# Nanobody mutations against a Holdemania helix-turn-helix protein

The surface covered by the nanobody was mostly helical, a patch where charged and polar side chains lay beside a few hydrophobic ones. It belonged to a DNA-binding helix-turn-helix protein from Holdemania, of which the sequence below may be a single domain.

Target sequence: MDYNQILAKRIQELCELKQISLEMLSQKARISERTLTRIVNGLYKNPGMATIFRIAYALDMTMAEFLDFPEINDYEFSEPGWEDPEL

Starting nanobody (VHH): QLQLVESGGGLVQAGGSLRLSCTASGRIQIMGWFRQGPGKEREFVASINWIVDSTYYADSVKGRFTISRDNAKNTLYLQMNSLKSEDTAVYYCAKSDEYSGGDYYRSPRGFDVWGKGTRVTVSS

Computed backbone of the complex, before any changes:
Amino acid sequence: MDYNQILAKRIQELCELKQISLEMLSQKARISERTLTRIVNGLYKNPGMATIFRIAYALDMTMAEFLDFPEINDYEFSEPGWEDPEL
Amino acid sequence: QLQLVESGGGLVQAGGSLRLSCTASGRIQIMGWFRQGPGKEREFVASINWIVDSTYYADSVKGRFTISRDNAKNTLYLQMNSLKSEDTAVYYCAKSDEYSGGDYYRSPRGFDVWGKGTRVTVSS
């Protein structure tokens, strides 16, 4: 499971648990519905830290609480897209 | 062109059981079963979020029907037990490759690919 898919699954789980619509999450996080839909479907490659923080905050969570799950903490960033292009 | 292949419909006596199958091609975010009885609108039966593995049921089928999946075969199942004459309908498999929010799991609007349907007739 790729990094973007791991994040997408977490966001879906939290939206179902908190019963928040993507429309409401988009509004609270100040992220367009189009961008948010791509993120929650794992189609947005490498969402930025600020974007993830805004989503967590819109879900009434700290970043630490949002990231407290095994799949992200055990993920290995070994794909070519994670290498520094200056190497 | 067919992206969903349904099977398992037929004639069964009240109190009997049937198992419906639906094989999909491509990416699956959500799959579900809907049904349409004679002279009625298409109604929600059950659905599953393929990623989170959560399930949803219409109140009329809770405790009698079980939705399940085989992720390796891209196949959705509906185990239908204790069938009643009111369950007589054409059953449709549906899917989407996109998550649209939790309130779309029970709505036809949450699904964009539909099967041709399989007829289930429950005789008394």

All structures and mutation effects came from computational assessment of the interface, with nothing measured experimentally. Residues are numbered sequentially along each chain, without an antibody numbering scheme. Every mutation was made in the binder, and each design was compared with the baseline, the best design up to that point.

## Q29->F and Y99->F

Together, Q29->F in CDR1 and Y99->F in CDR3, the first and third binding loops, were predicted to be severely damaging. Binder Q29 had hydrogen-bonded to target Q12, while binder Y99 had rested against target Q12, L22 and V40 and made a backbone hydrogen bond to N41. Phenylalanine lacks both the glutamine amide and the tyrosine hydroxyl. No reliable complex emerged, and this design alone could not separate the two losses.

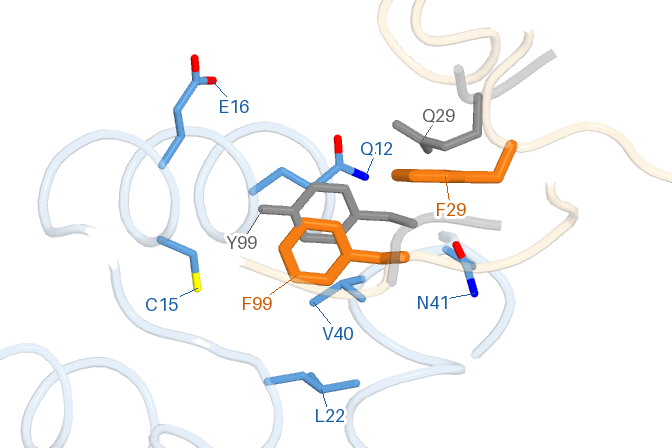
Y99->F and Q29->F are shown with target Q12, E16, L22, V40 and N41, with old side chains gray, new ones orange and target residues blue. Only one of the repeated predictions is pictured each time, with dashes for its possible hydrogen bonds; the text follows the consensus of the predictions, so the two can differ.

## Q29->L

On its own, Q29->L was computed to be highly unfavorable. Leucine is close to glutamine in size, but its side chain cannot hydrogen-bond to target Q12. The binder could no longer be placed with confidence, which suggested that filling the space was not enough.

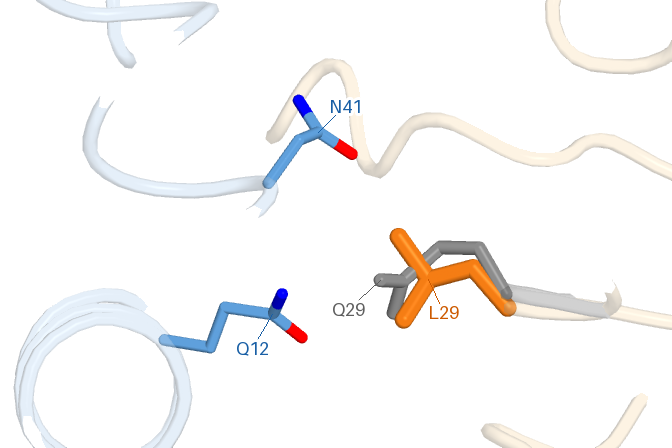
Q29->L is overlaid on the baseline pose beside target Q12 and N41.

## Q29->Y

The mutation Q29->Y was predicted to be very harmful. Tyrosine can form hydrogen bonds, but its hydroxyl sits at the far end of a rigid ring and probably could not stand in for the amide that met target Q12. The model gave no dependable arrangement in which to check this.

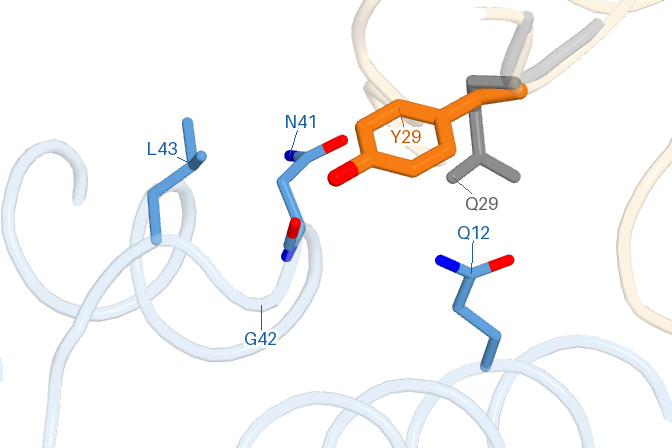
Q29->Y is superimposed on the baseline pose with target Q12, N41, G42 and L43.

## G101->Y

In CDR3, G101->Y was computed to be strongly unfavorable. The glycine had only grazed target L22, and the tyrosine variant had no convincing binding mode. A residue with little contact can still matter: glycine fits tight spaces and allows unusual backbone angles, and a bulky ring may have defeated either role.

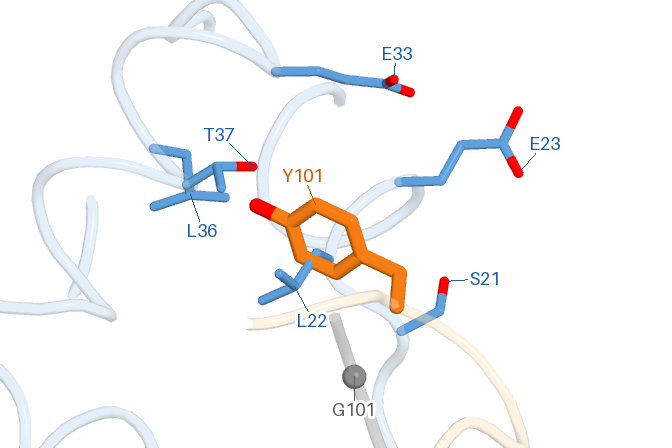
G101->Y is laid onto the baseline pose among target S21, L22, E23, E33, L36 and T37.

## Q29->I and Y105->R

Combining Q29->I with the CDR3 mutation Y105->R was predicted to be highly damaging. The pair removed the amide bonded to target Q12 and a tyrosine that both leaned on and hydrogen-bonded to target E16. Arginine could in principle pair with that glutamate, but no trustworthy complex formed, and its effect could not be separated from that of isoleucine.

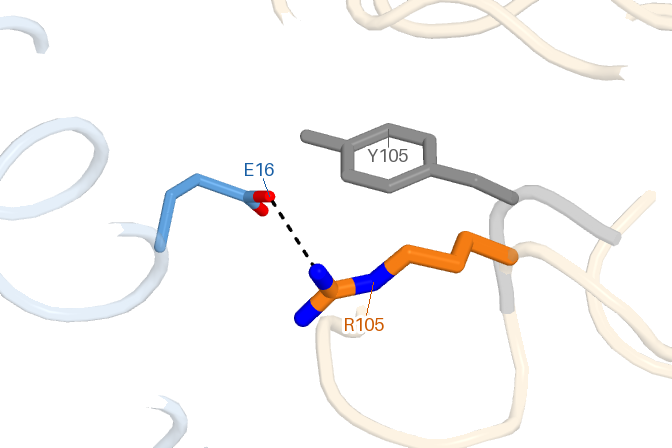
Y105->R is shown beside target E16.

## N49->H

At the start of CDR2, N49->H was computed to be very unfavorable. The binder's asparagine had linked target Q12 and E16 through hydrogen bonds, whereas histidine left the binder's placement uncertain. Histidine is polar too, so the likely difficulty was its greater size and the different spacing of its donor and acceptor atoms.

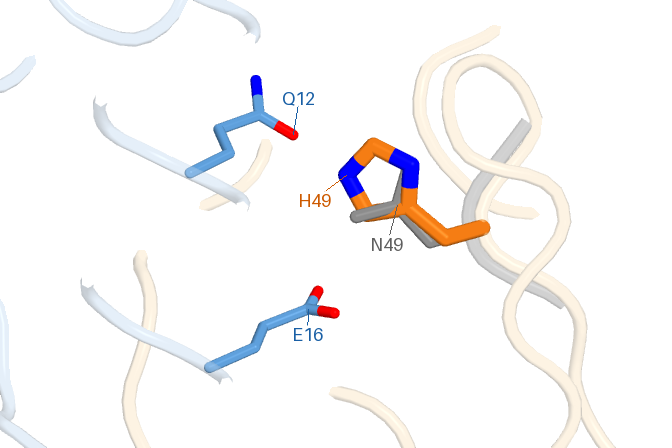
N49->H is overlaid on the baseline pose with target Q12 and E16.

## Q29->F

Taken alone, Q29->F was predicted to be severely harmful. The amide that bonded to target Q12 was gone, and no credible pose remained, so this mutation could account for the earlier double mutant's result without Y99->F. Every replacement tried at binder position 29 had fared badly, consistent with a need for glutamine's particular reach and polarity.

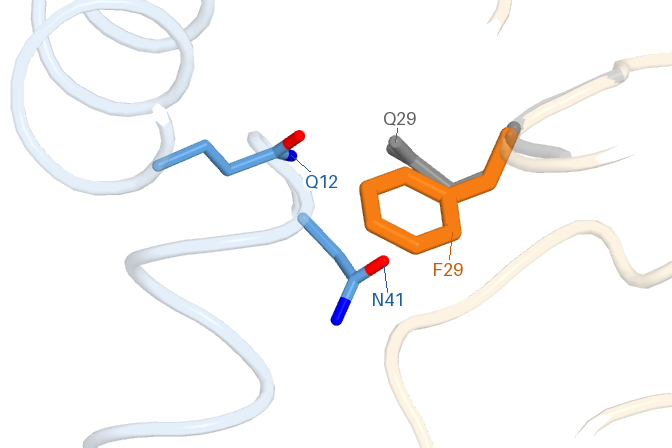
Q29->F is superimposed on the baseline pose near target Q12 and N41.

## S100->M and Y105->L

The CDR3 pair S100->M and Y105->L was predicted to be highly advantageous, and this design replaced the starting nanobody as the baseline. Methionine, like the serine before it, only brushed target L22. Leucine gave up the tyrosine's hydrogen bond and close packing with target E16, keeping just a light touch, while binder Y99 gained packing against that glutamate.

A smaller residue at position 105 may have let Y99 settle closer to target E16. The contacts did not fully explain so large a gain, however, and neither mutation was tested alone. Both were carried forward.

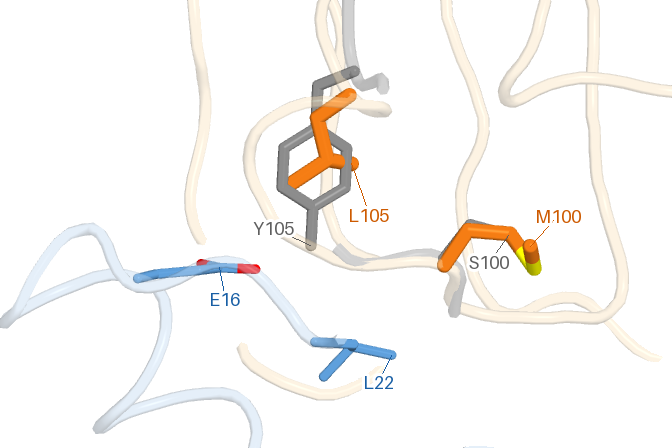
Y105->L and S100->M are shown with target E16 and L22.

## G101->K and D103->T

Against the new baseline, G101->K with D103->T was computed to be strongly unfavorable. Binder G101 had made only glancing contact with target L22, as had binder D103 with target S21, and the variant could not be positioned reliably. Such faint contacts explained little. Crowding, altered loop shape or the shift toward positive charge could each have contributed.

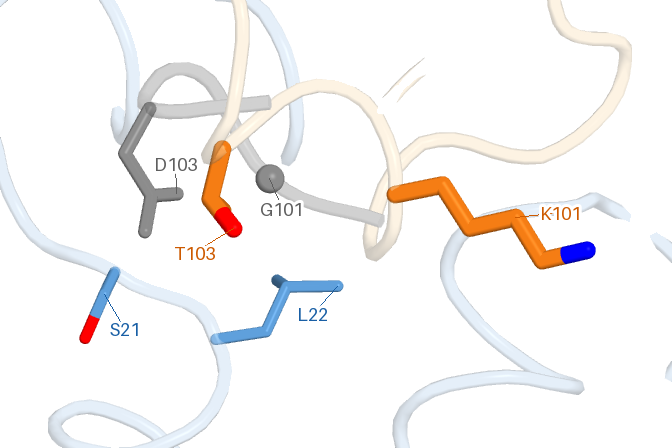
D103->T and G101->K appear with target S21 and L22.

## Y56->K and M100->A

The design carrying Y56->K, at the end of CDR2, and M100->A was predicted to be very damaging. Binder Y56 had supplied both packing and a hydrogen bond to target E16, while binder M100 had scarcely reached target L22. No well-defined complex resulted. A flexible lysine may have been a poor substitute for the ring despite its complementary charge, although the alanine could also have been responsible.

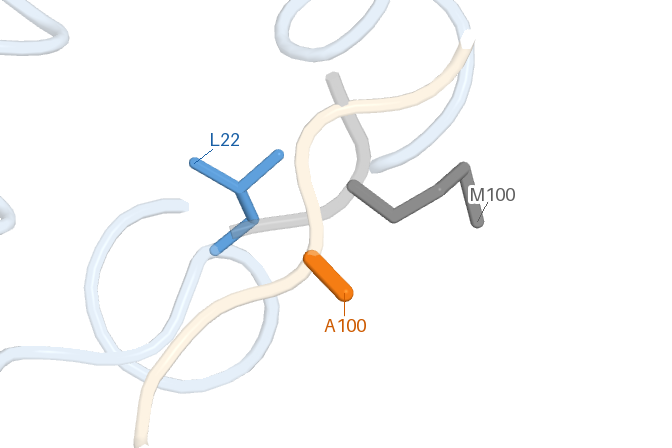
M100->A is laid onto the baseline pose next to target L22.

## Y99->T

By itself, Y99->T was predicted to be extremely harmful. In the baseline, this tyrosine lay against target Q12, E16, L22 and V40, hydrogen-bonded to E16 and made a backbone hydrogen bond to N41. Threonine kept a hydroxyl but gave no dependable pose, probably because its short, branched side chain could not span the same surface.

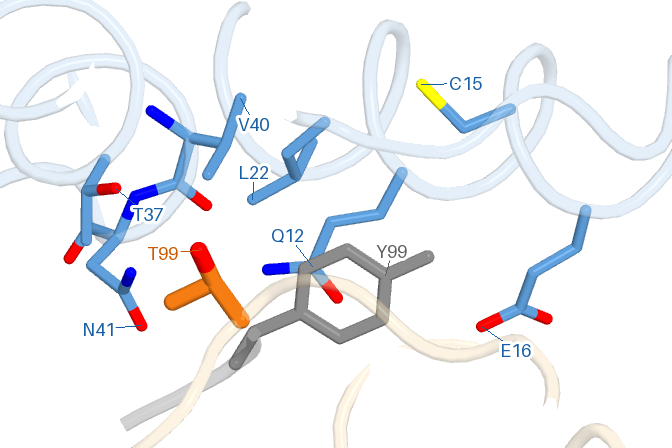
Y99->T is overlaid on the baseline pose among target Q12, E16, L22, V40 and N41.

## G102->P

Further along CDR3, G102->P was computed to be strongly favorable and joined the baseline. Glycine had only skimmed target E16, whereas proline nestled against target C15, E16, Q19 and I20, where a helix runs into a loop. Its compact ring appeared to fill unused space, and its restricted backbone may also have steadied CDR3. The gain came even though binder Y99 lost its packing against target V40.

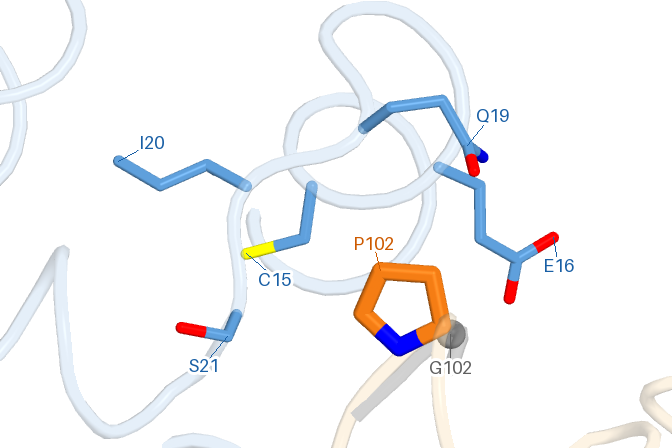
G102->P is shown with target C15, E16, Q19, I20 and S21.

## V52->H and P102->H

Introducing V52->H in CDR2 along with P102->H was predicted to be highly damaging. Valine had sat against target Q12 and E13; the histidine in its place contacted target K9 and E13 and hydrogen-bonded to E16. Binder H102 kept packing with target E16, Q19 and I20 and bonded to the Q19 backbone, but lost C15. The new hydrogen bonds apparently did not repay the loss of compact nonpolar packing, though each mutation's share remained unknown.

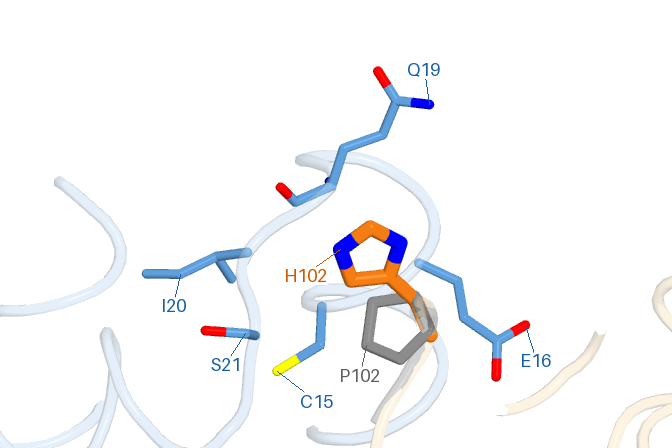
P102->H appears with target C15, E16, Q19, I20 and S21.

## P102->S

The single mutation P102->S was computed to be unfavorable. Serine still touched target E16 and added a hydrogen bond to the backbone of I20, but gave up proline's packing with C15, Q19 and I20. Elsewhere, binder Y99 regained target V40 while losing its packing and hydrogen bond with target E16, and binder E98 lost its packing with target T37. Proline therefore seemed both to cover its own patch and to position the neighboring residues.

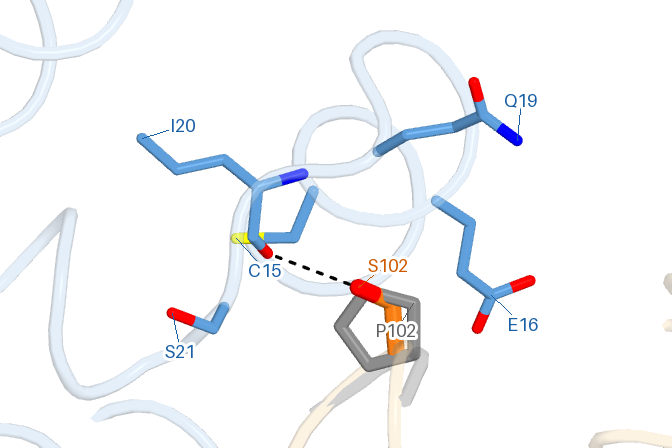
P102->S is shown beside target C15, E16, Q19, I20 and S21.

## Y99->T and G101->V

Pairing Y99->T with G101->V was predicted to be very harmful. It removed the ring that lay against target Q12 and E16 and put a branched side chain where glycine had lightly met target L22. The binder's placement was left unresolved. Because Y99->T had already been damaging alone, this result said little about valine itself.

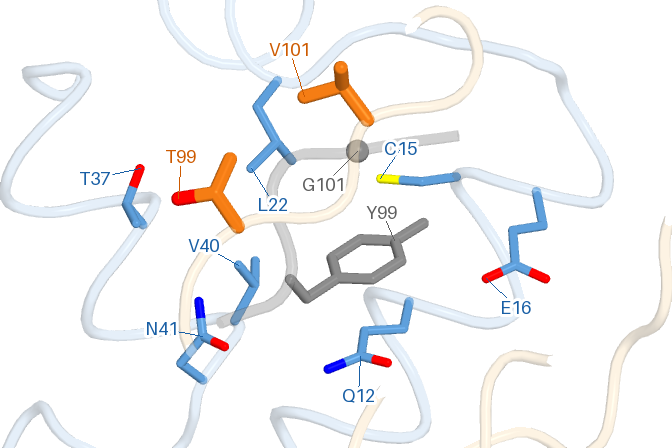
Y99->T and G101->V are superimposed on the baseline pose with target Q12, E16, L22, V40 and N41.

## V52->Y

In CDR2, V52->Y was computed to be unfavorable. Where valine had contacted target Q12 and E13, tyrosine reached target M1, K9 and Q12 and hydrogen-bonded to the side chain and backbone of Q5. Binder R106 also gained a salt bridge with target E16.

In exchange, the hydrogen bonds from binder Q29 to target Q12 and from binder N49 to target E16 disappeared, as did the packing of binder I51 against target K9. The larger ring seemed to have shifted the binder, trading central contacts for less useful ones.

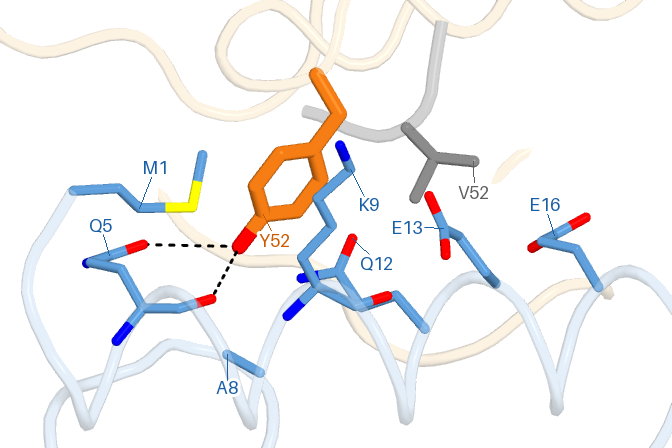
V52->Y is shown with target M1, Q5, K9, Q12, E13 and E16.

## The best design and what the target favored

The best design overall carried S100->M, Y105->L and G102->P. Together these were predicted to be highly advantageous relative to the start, and the interface was modelled with confidence.

Final nanobody: QLQLVESGGGLVQAGGSLRLSCTASGRIQIMGWFRQGPGKEREFVASINWIVDSTYYADSVKGRFTISRDNAKNTLYLQMNSLKSEDTAVYYCAKSDEYMGPDYLRSPRGFDVWGKGTRVTVSS

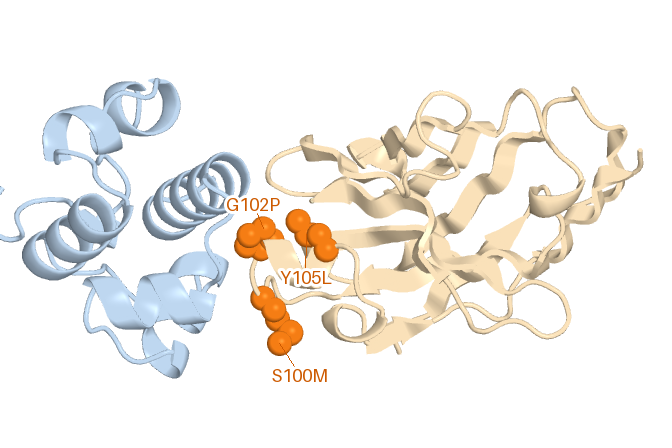
The whole final complex is shown with the target pale blue, the binder pale orange and the side chains from S100->M, Y105->L and G102->P as orange spheres.

The predictions favored a binder organized around target Q12 and E16. The amides of binder Q29 and N49 hydrogen-bonded to target Q12, while binder N49, S54, Y56 and Y99 did so to target E16. Tyrosines at binder positions 56 and 99 added broad packing to those bonds. Toward the edge, binder R27 and Y99 hydrogen-bonded with target N41, and binder E98 rested on target T37.

Around this polar center, the predictions favored compact nonpolar side chains: proline at binder position 102 against the end of the target helix, and valine at 52 against target Q12 and E13, with binder I51 beside it on target K9. Binder M100 and L105 were supported only as a pair, and position 101 was best left as glycine. The changes to avoid, as modelled, were hydrophobic or aromatic residues at 29, histidine at 49, a short side chain at 99, added bulk at 52 or 101, and new hydrogen bonds or salt bridges gained at the expense of the established contacts with target Q12 and E16.